# A nanobody against Sinobaca thioredoxin

The target was a thioredoxin from Sinobaca, a member of the family of small proteins that carry out thiol–disulfide exchange.

Target sequence: MEQINKEQLKQLKETSSGAVFYASPFCRTCQIAERVIEPMRKLYDVPFYKVNINEIPQEAVTEKIQSVPCLIVFKDGEPVKKMYTFDNPPYVLEQLHGELQSTLK

The binder was a 113-residue nanobody, numbered here sequentially along the chain rather than by an antibody scheme.

Starting sequence: DVQLVESGGGLVQPGGSLRLSCAASESIISPSIMAWYRQGPGEQRELVAVITPGGIAFYADSVKGRFTISRDNAKNMVYLLMSNLRPEDTAVYYCNRLTEKPWGQGTQVTVSS

A model of the two together, with the target as the first chain:
């Protein structure tokens, strides 16, 4: 996943659709979650980005992010899905498909 | 469910300092974005400080430069060091994960001559 900065995240959230994976360095559960999401993102014709929450702490306040890892799906700049649990890959895929099915490649 | 218990409040003179503590009943602090909130008399609860899992802080403008949030993940603790206290800092202070509910009992800070 491409890691993006504050300005790139702001541009995404203005009018774009995609998914943002919020993580922290040295976070084991974040590393496991990223490995689950990485093959799934390739199914959809929208970008999946990674944000280091420590670089953009205000984002946690704005999106009410309780913990990492966290994945938020944005449609037309609006958050439509927020996920914290990635230890069940079929469930994760089901949730992503529910929001992103229309973007299948 | 996890219980979060605030402590360290008290009566202090303007310009004084206090350190608030937040203890978790379980090891949940490490992956969490932790926050301090406060609620003054007749006021709505407001966000005071946030700390990320990596220890990066964000502060409300009203406390920036005077308050320091910190965390000790090994002890399941979050702290708020309050310096140069003012009467308008008088409030009940609450610690929580960055969320709207539920709230603990809080700890009272009173800044008065």
């Amino acid at each position: 996943m491409e890691q993006i900065n504050k300005e790139q995240l702001k541009q995404l959230k203005e009018t774009s659709s995609g998914a943002v994976f919020y993580a922290s360095p040295f976070c084991r559960t974040c590393q496991i979650a990223e490995r689950v999401i990485e093959p799934m993102r390739k199914l959809y014709d929208v970008p999946f980005y990674k944000v280091n929450i420590n670089e953009i702490p205000q984002e946690a306040v704005t999106e009410k992010i309780q913990s990492v890892p966290c994945l938020i799906v944005f449609k037309d700049g609006e958050p439509v899905k927020k996920m914290y649990t990635f230890d069940n890959p079929p469930y994760v895929l089901e949730q992503l498909h529910g929001e992103l099915q229309s973007t299948l490649k | 469910d996890v219980q979060l218990v605030e402590s360290g409040g008290g009566l202090v003179q303007p310009g004084g300092s206090l350190r608030l503590s937040c203890a978790a009943s379980e090891s949940i602090i490490s992956p969490s974005i932790m926050a301090w909130y406060r609620q003054g008399p007749g006021e709505q609860r407001e966000l005071v400080a946030v700390i990320t899992p990596g220890g990066i802080a964000f502060y409300a403008d009203s406390v920036k430069g005077r308050f320091t949030i910190s965390r000790d993940n090994a002890k399941n603790m979050v702290y708020l060091l309050m310096s140069n206290l003012r009467p308008e800092d008088t409030a009940v202070y609450y610690c929580n994960r960055l969320t709207e509910k539920p709230w603990g009992q809080g700890t009272q800070v009173t800044v008065s001559s």

Every structure and binding outcome below was computed, and none was measured.

The site combined a helical face of the target (I53, N54, P57, Q58, A60 and V61) with a loop running from K64 to V68, and had S24, C27 and T29 at its edge. In the starting model, the binder's CDR2 and framework residue L47 lay over the helical face, while CDR1 and CDR3 engaged the loop. Each mutant was made from the best design so far, the incumbent, and compared with it.

## CDR2 near target N54

The binder substitution T52W left predicted affinity about the same, and the incumbent stayed. Threonine had hydrogen-bonded to target N54 and rested against N54 and P57. With tryptophan, the nanobody adopted a different pose, in which the ring met target M40, P89, P90 and L93. The tie therefore did not show that the original site could hold so large a residue.

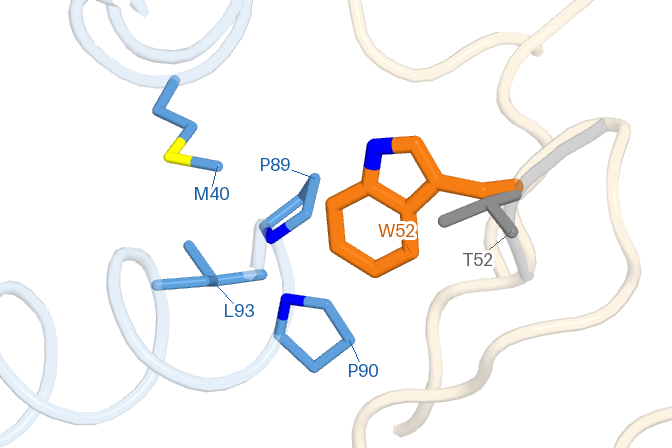
T52W with the old binder laid onto the new pose, showing the old side chain in gray, the new one in orange and target M40, P89, P90 and L93 in blue. Only one of the repeated predictions is pictured each time, with dashes for its possible hydrogen bonds; the text follows the consensus of the predictions, so the two can differ.

P53L was predicted to bind far worse and was dropped. The binder's proline had leaned on target V68, whereas the leucine mutant could not be placed reliably. Proline restricts the backbone, so it may have been shaping CDR2 as well as making contact.

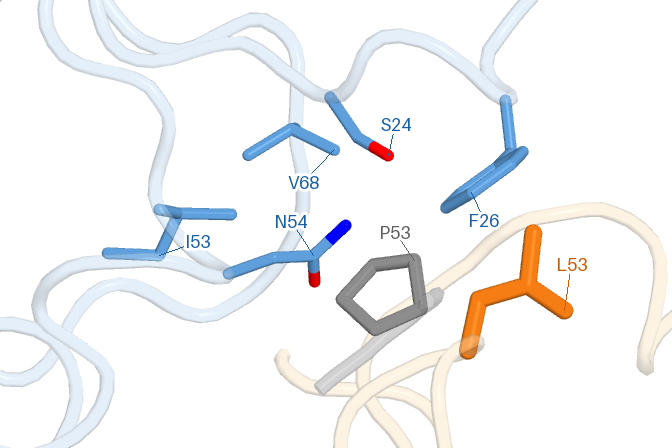
P53L with target S24, F26, I53, N54 and V68.

P53Y with F58S underperformed in silico and was also discarded. The pair removed the same proline and the aromatic ring that had covered target P57, Q58 and V61. The resulting pose was uncertain, and either substitution could have been responsible.

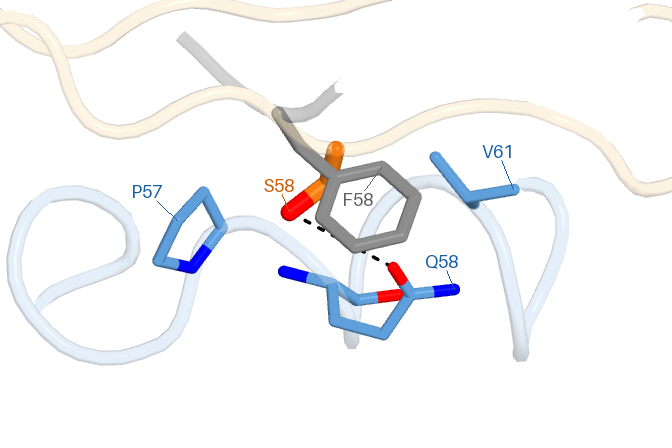
F58S with target P57, Q58 and V61.

## CDR1 and CDR3 along the target loop

P31T with E100S came out ahead in the prediction and became the incumbent. Binder T31 kept the backbone hydrogen bond to target V68 and also packed against that residue, although binder P53 loosened its own contact there. At position 100, a salt bridge to target K64 gave way to a hydrogen bond to Q66. The salt bridge was evidently dispensable in this combination, but the gain could not be assigned to either substitution alone.

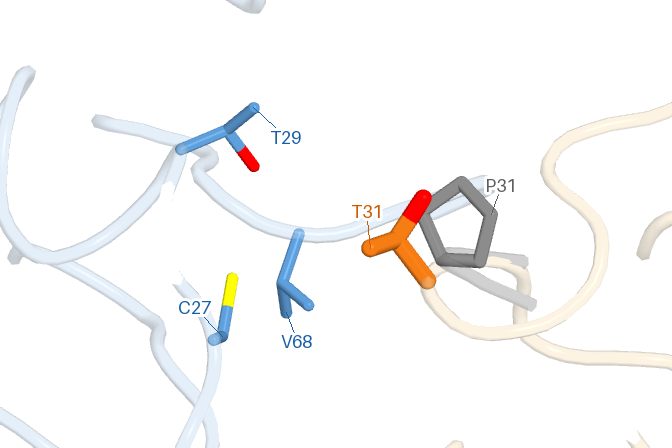
P31T with target C27, T29 and V68.

## CDR2 over the helical face

With A57L, predicted affinity fell steeply, so the alanine stayed. It had only grazed target P57, and the leucine mutant had no dependable pose.

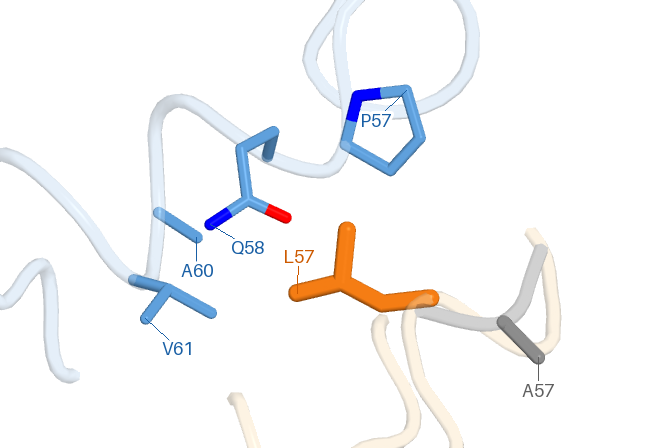
A57L with target P57, Q58, A60 and V61.

A57V likewise came out far behind and was set aside. Valine found no stable contact with the target. Binder V50 and F58 also lost their hold on target V61, and T52 stopped packing against N54. Both results suggested that extra bulk at position 57 disturbed the way CDR2 sat on the helix.

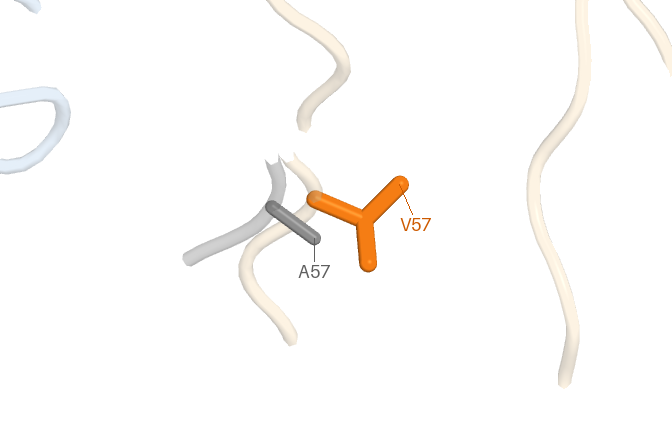
A57V, with no target residue close enough to be drawn.

T52M was expected to hurt badly and was not kept. Methionine could not reproduce the hydroxyl hydrogen bond to target N54, and no convincing pose emerged. Since tryptophan had also failed to preserve the original pose, this spot probably suited a short polar residue.

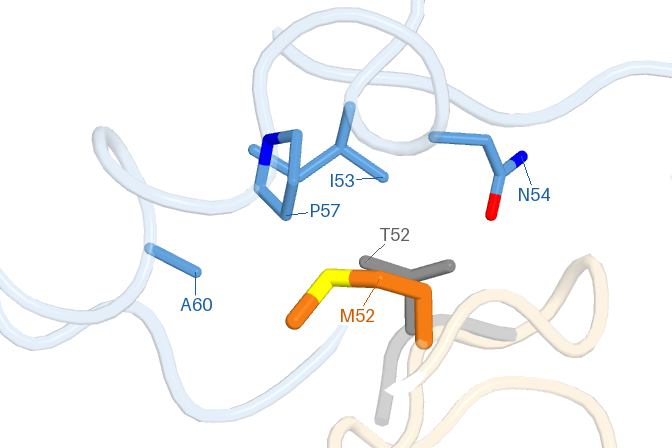
T52M with target I53, N54, P57 and A60.

## Around target Q66

T99W with S100G was predicted to bind worse, leaving the incumbent in place. Like threonine, tryptophan lay against target K64 and bonded to Q66, in its case through the backbone. Glycine gave up the serine's hydrogen bond to Q66, and binder V50 lost contact with target V61. Added bulk, the missing hydroxyl or both could have accounted for the decline.

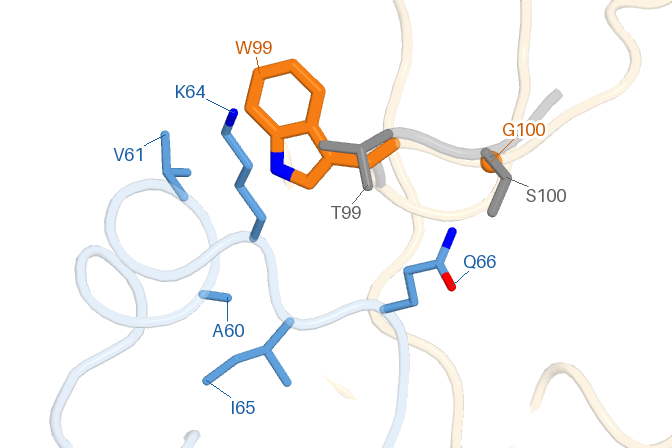
T99W and S100G with target A60, V61, K64, I65 and Q66.

I33F underperformed by a wide margin in silico and was rejected. The binder's isoleucine had nestled among target A60, I65, Q66 and S67 while pairing its backbone with that of Q66. The phenylalanine mutant could not be positioned with confidence, plausibly because a rigid ring did not fit between helix and loop.

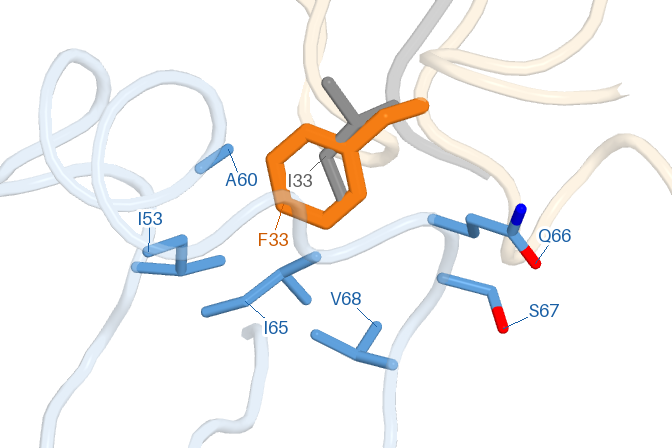
I33F with target I53, A60, I65, Q66, S67 and V68.

## The CDR2 turn

G55I sent predicted affinity sharply down, and the glycine was retained. It had only brushed target N54, yet isoleucine formed no lasting contact and binder V50 came away from target V61. Glycine can adopt backbone angles that branched residues resist, and the turn may have needed them.

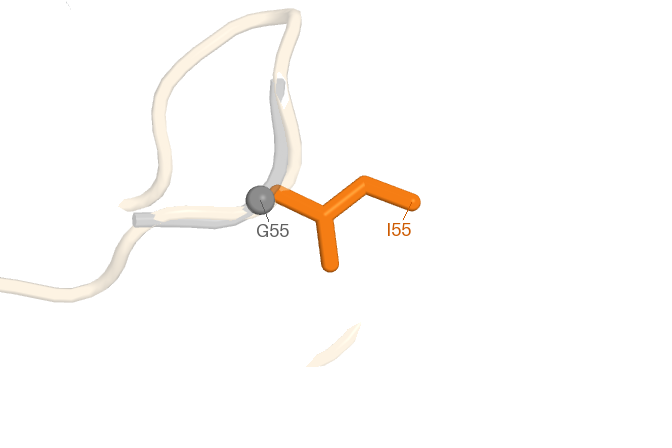
G55I, with no target residue close enough to be drawn.

I56Y outperformed the incumbent in silico and replaced it. Isoleucine had rested on target N54 and P57, while tyrosine kept only the N54 contact. The contacts did not explain the improvement.

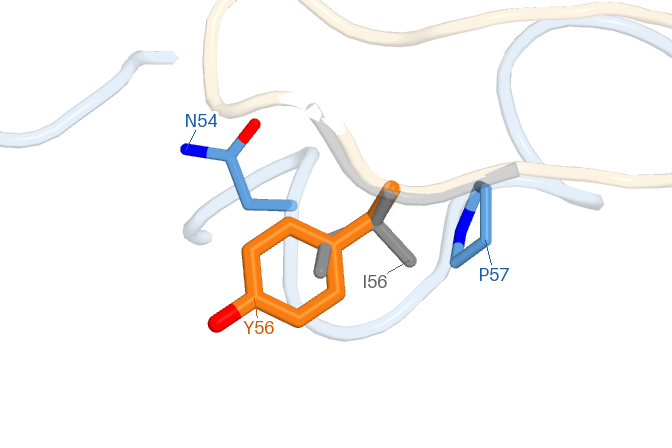
I56Y with target N54 and P57.

## The loop and the rim of the site

Predicted affinity rose with T99S, which was carried forward. Serine still lay against target K64 and bonded to Q66 through its backbone. Elsewhere, binder L98 lost a backbone hydrogen bond to Q66, and T52 gained contact with target I53. Removing a methyl group may have let the nanobody settle differently, a reading consistent with the poorer result for the mutant carrying W99.

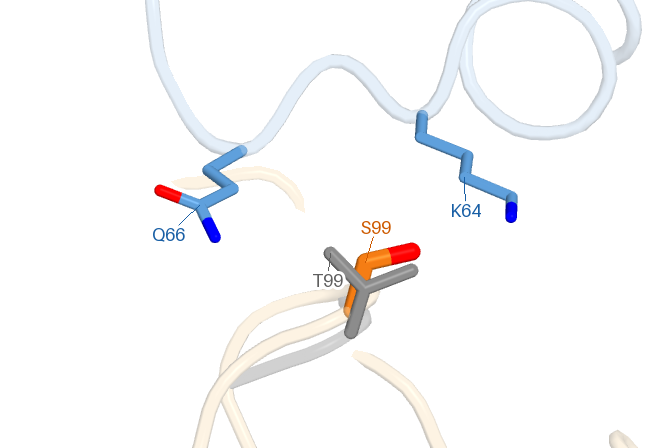
T99S with target K64 and Q66.

P53T came out far behind in the prediction and went no further. By then the proline only skimmed target S24, I53, N54 and V68. Threonine added a hydrogen bond to S24, but binder I33 lost contact with target S67, and binder R97 with Q66. Every mutant lacking this proline had fared worse, which pointed to a role in holding the loop's shape.

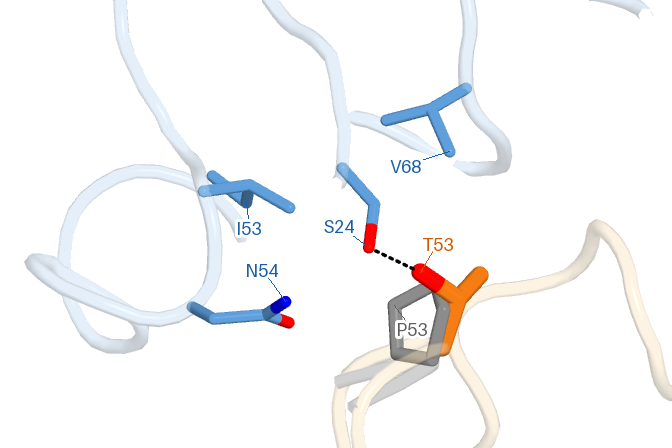
P53T with target S24, I53, N54 and V68.

T31I with R97H was predicted to bind much worse and was abandoned. Isoleucine preserved the backbone bond to target V68. Histidine did not maintain the long arginine's packing against target Q66, and the hydrogen bond from binder S100 to Q66 vanished too. These losses cast suspicion on R97H, though neither substitution was tested alone.

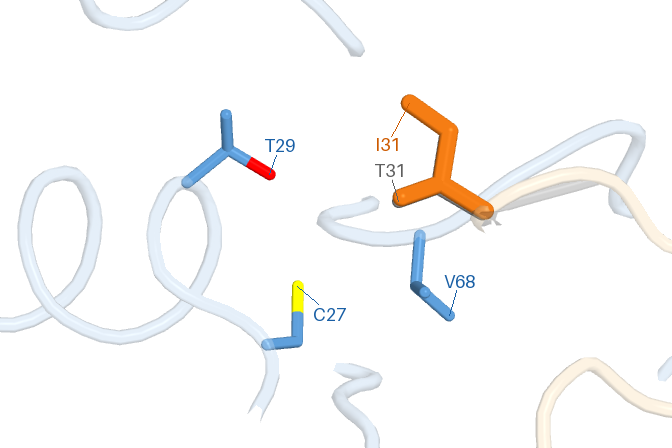
T31I with target C27, T29 and V68.

## Side chains facing the helices

Y56G was expected to help and became the new incumbent. Tyrosine had packed against target N54, whereas glycine came only into faint contact with N54 and P57. Again the contacts offered no explanation. With isoleucine behind tyrosine and tyrosine behind glycine, backbone freedom in the turn may have mattered more than packing.

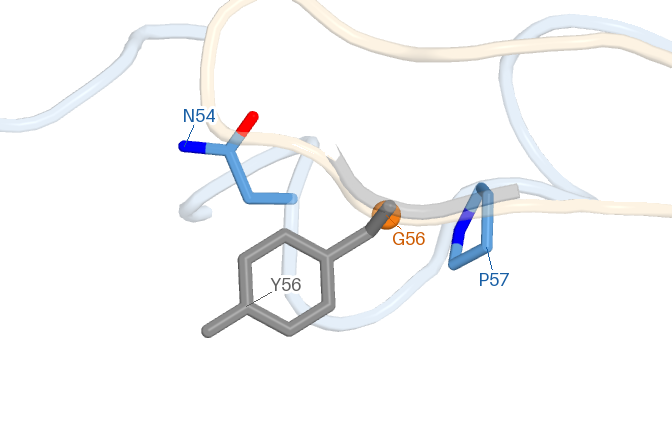
Y56G with target N54 and P57.

T31Y made no appreciable difference in the prediction, so threonine remained. The ring reached target C27 and the backbone bond to V68 persisted, but the added contact brought no evident benefit.

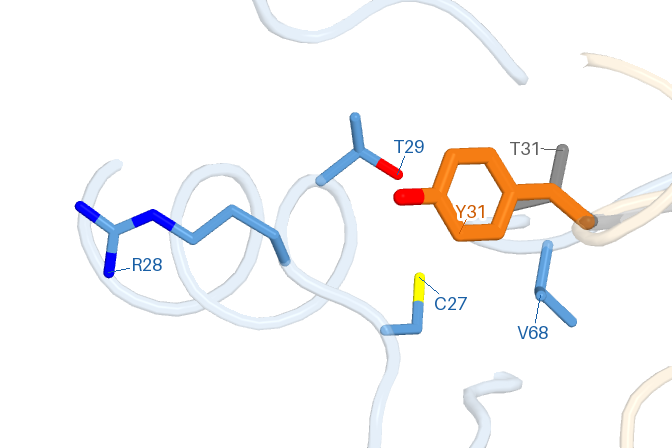
T31Y with target C27, R28, T29 and V68.

V50L was predicted to bind worse and was not adopted. Both side chains sat against target V61, so the contacts did not account for the drop. The longer leucine may have fitted that space less neatly.

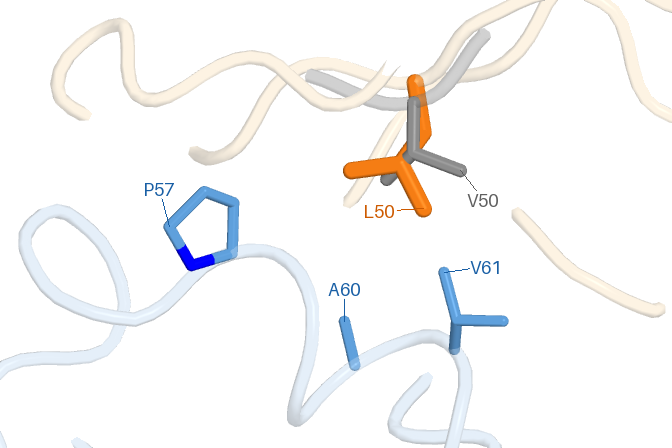
V50L with target P57, A60 and V61.

## The resulting complex

The best design was the incumbent established by Y56G. It differed from the start by P31T, I56G, T99S and E100S, was predicted to bind far better, and had a confidently modelled interface.

Final sequence: DVQLVESGGGLVQPGGSLRLSCAASESIISTSIMAWYRQGPGEQRELVAVITPGGGAFYADSVKGRFTISRDNAKNMVYLLMSNLRPEDTAVYYCNRLSSKPWGQGTQVTVSS

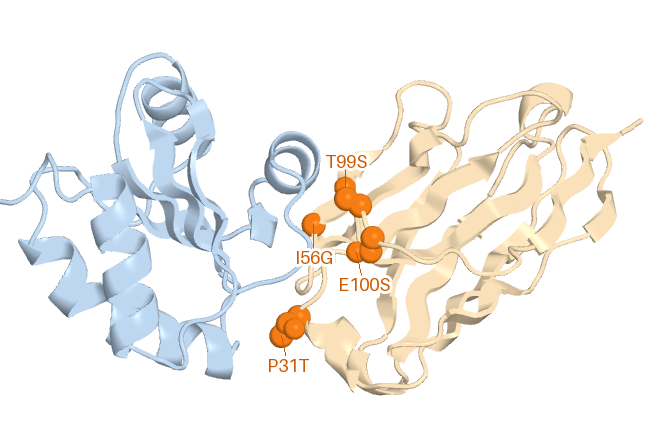
The whole final complex, with the target in pale blue, the binder in pale orange and the side chains that differ from the start as orange spheres.

## What the target wants from a binder

Along the target loop, the predictions favored backbone pairing, from binder position 31 to V68 and from I33 to Q66. Position 31 accepted threonine or tyrosine, while position 33 preferred isoleucine to an aromatic ring. Target Q66 was also the focus of CDR3, where the best model had the long R97 packing against it and two small serines, S99 and S100, hydrogen-bonding to it. No salt bridge to target K64 was required.

On the helical face, the models favored hydrophobic cover, with binder L47, V50 and F58 over target V61 and binder L98 against A60. Target N54 was served by hydrogen bonds from the short, polar T52 and the backbone of G54. The rest of that CDR2 segment did best with P53, G55, G56 and A57, probably for reasons of loop shape.

The predictions argued against enlarging binder positions 33, 50, 52, 55 or 57, replacing P53, or giving up contacts with target Q66. A light touch on the target was not an invitation to add bulk, since some of the largest predicted losses came at positions that had hardly contacted it.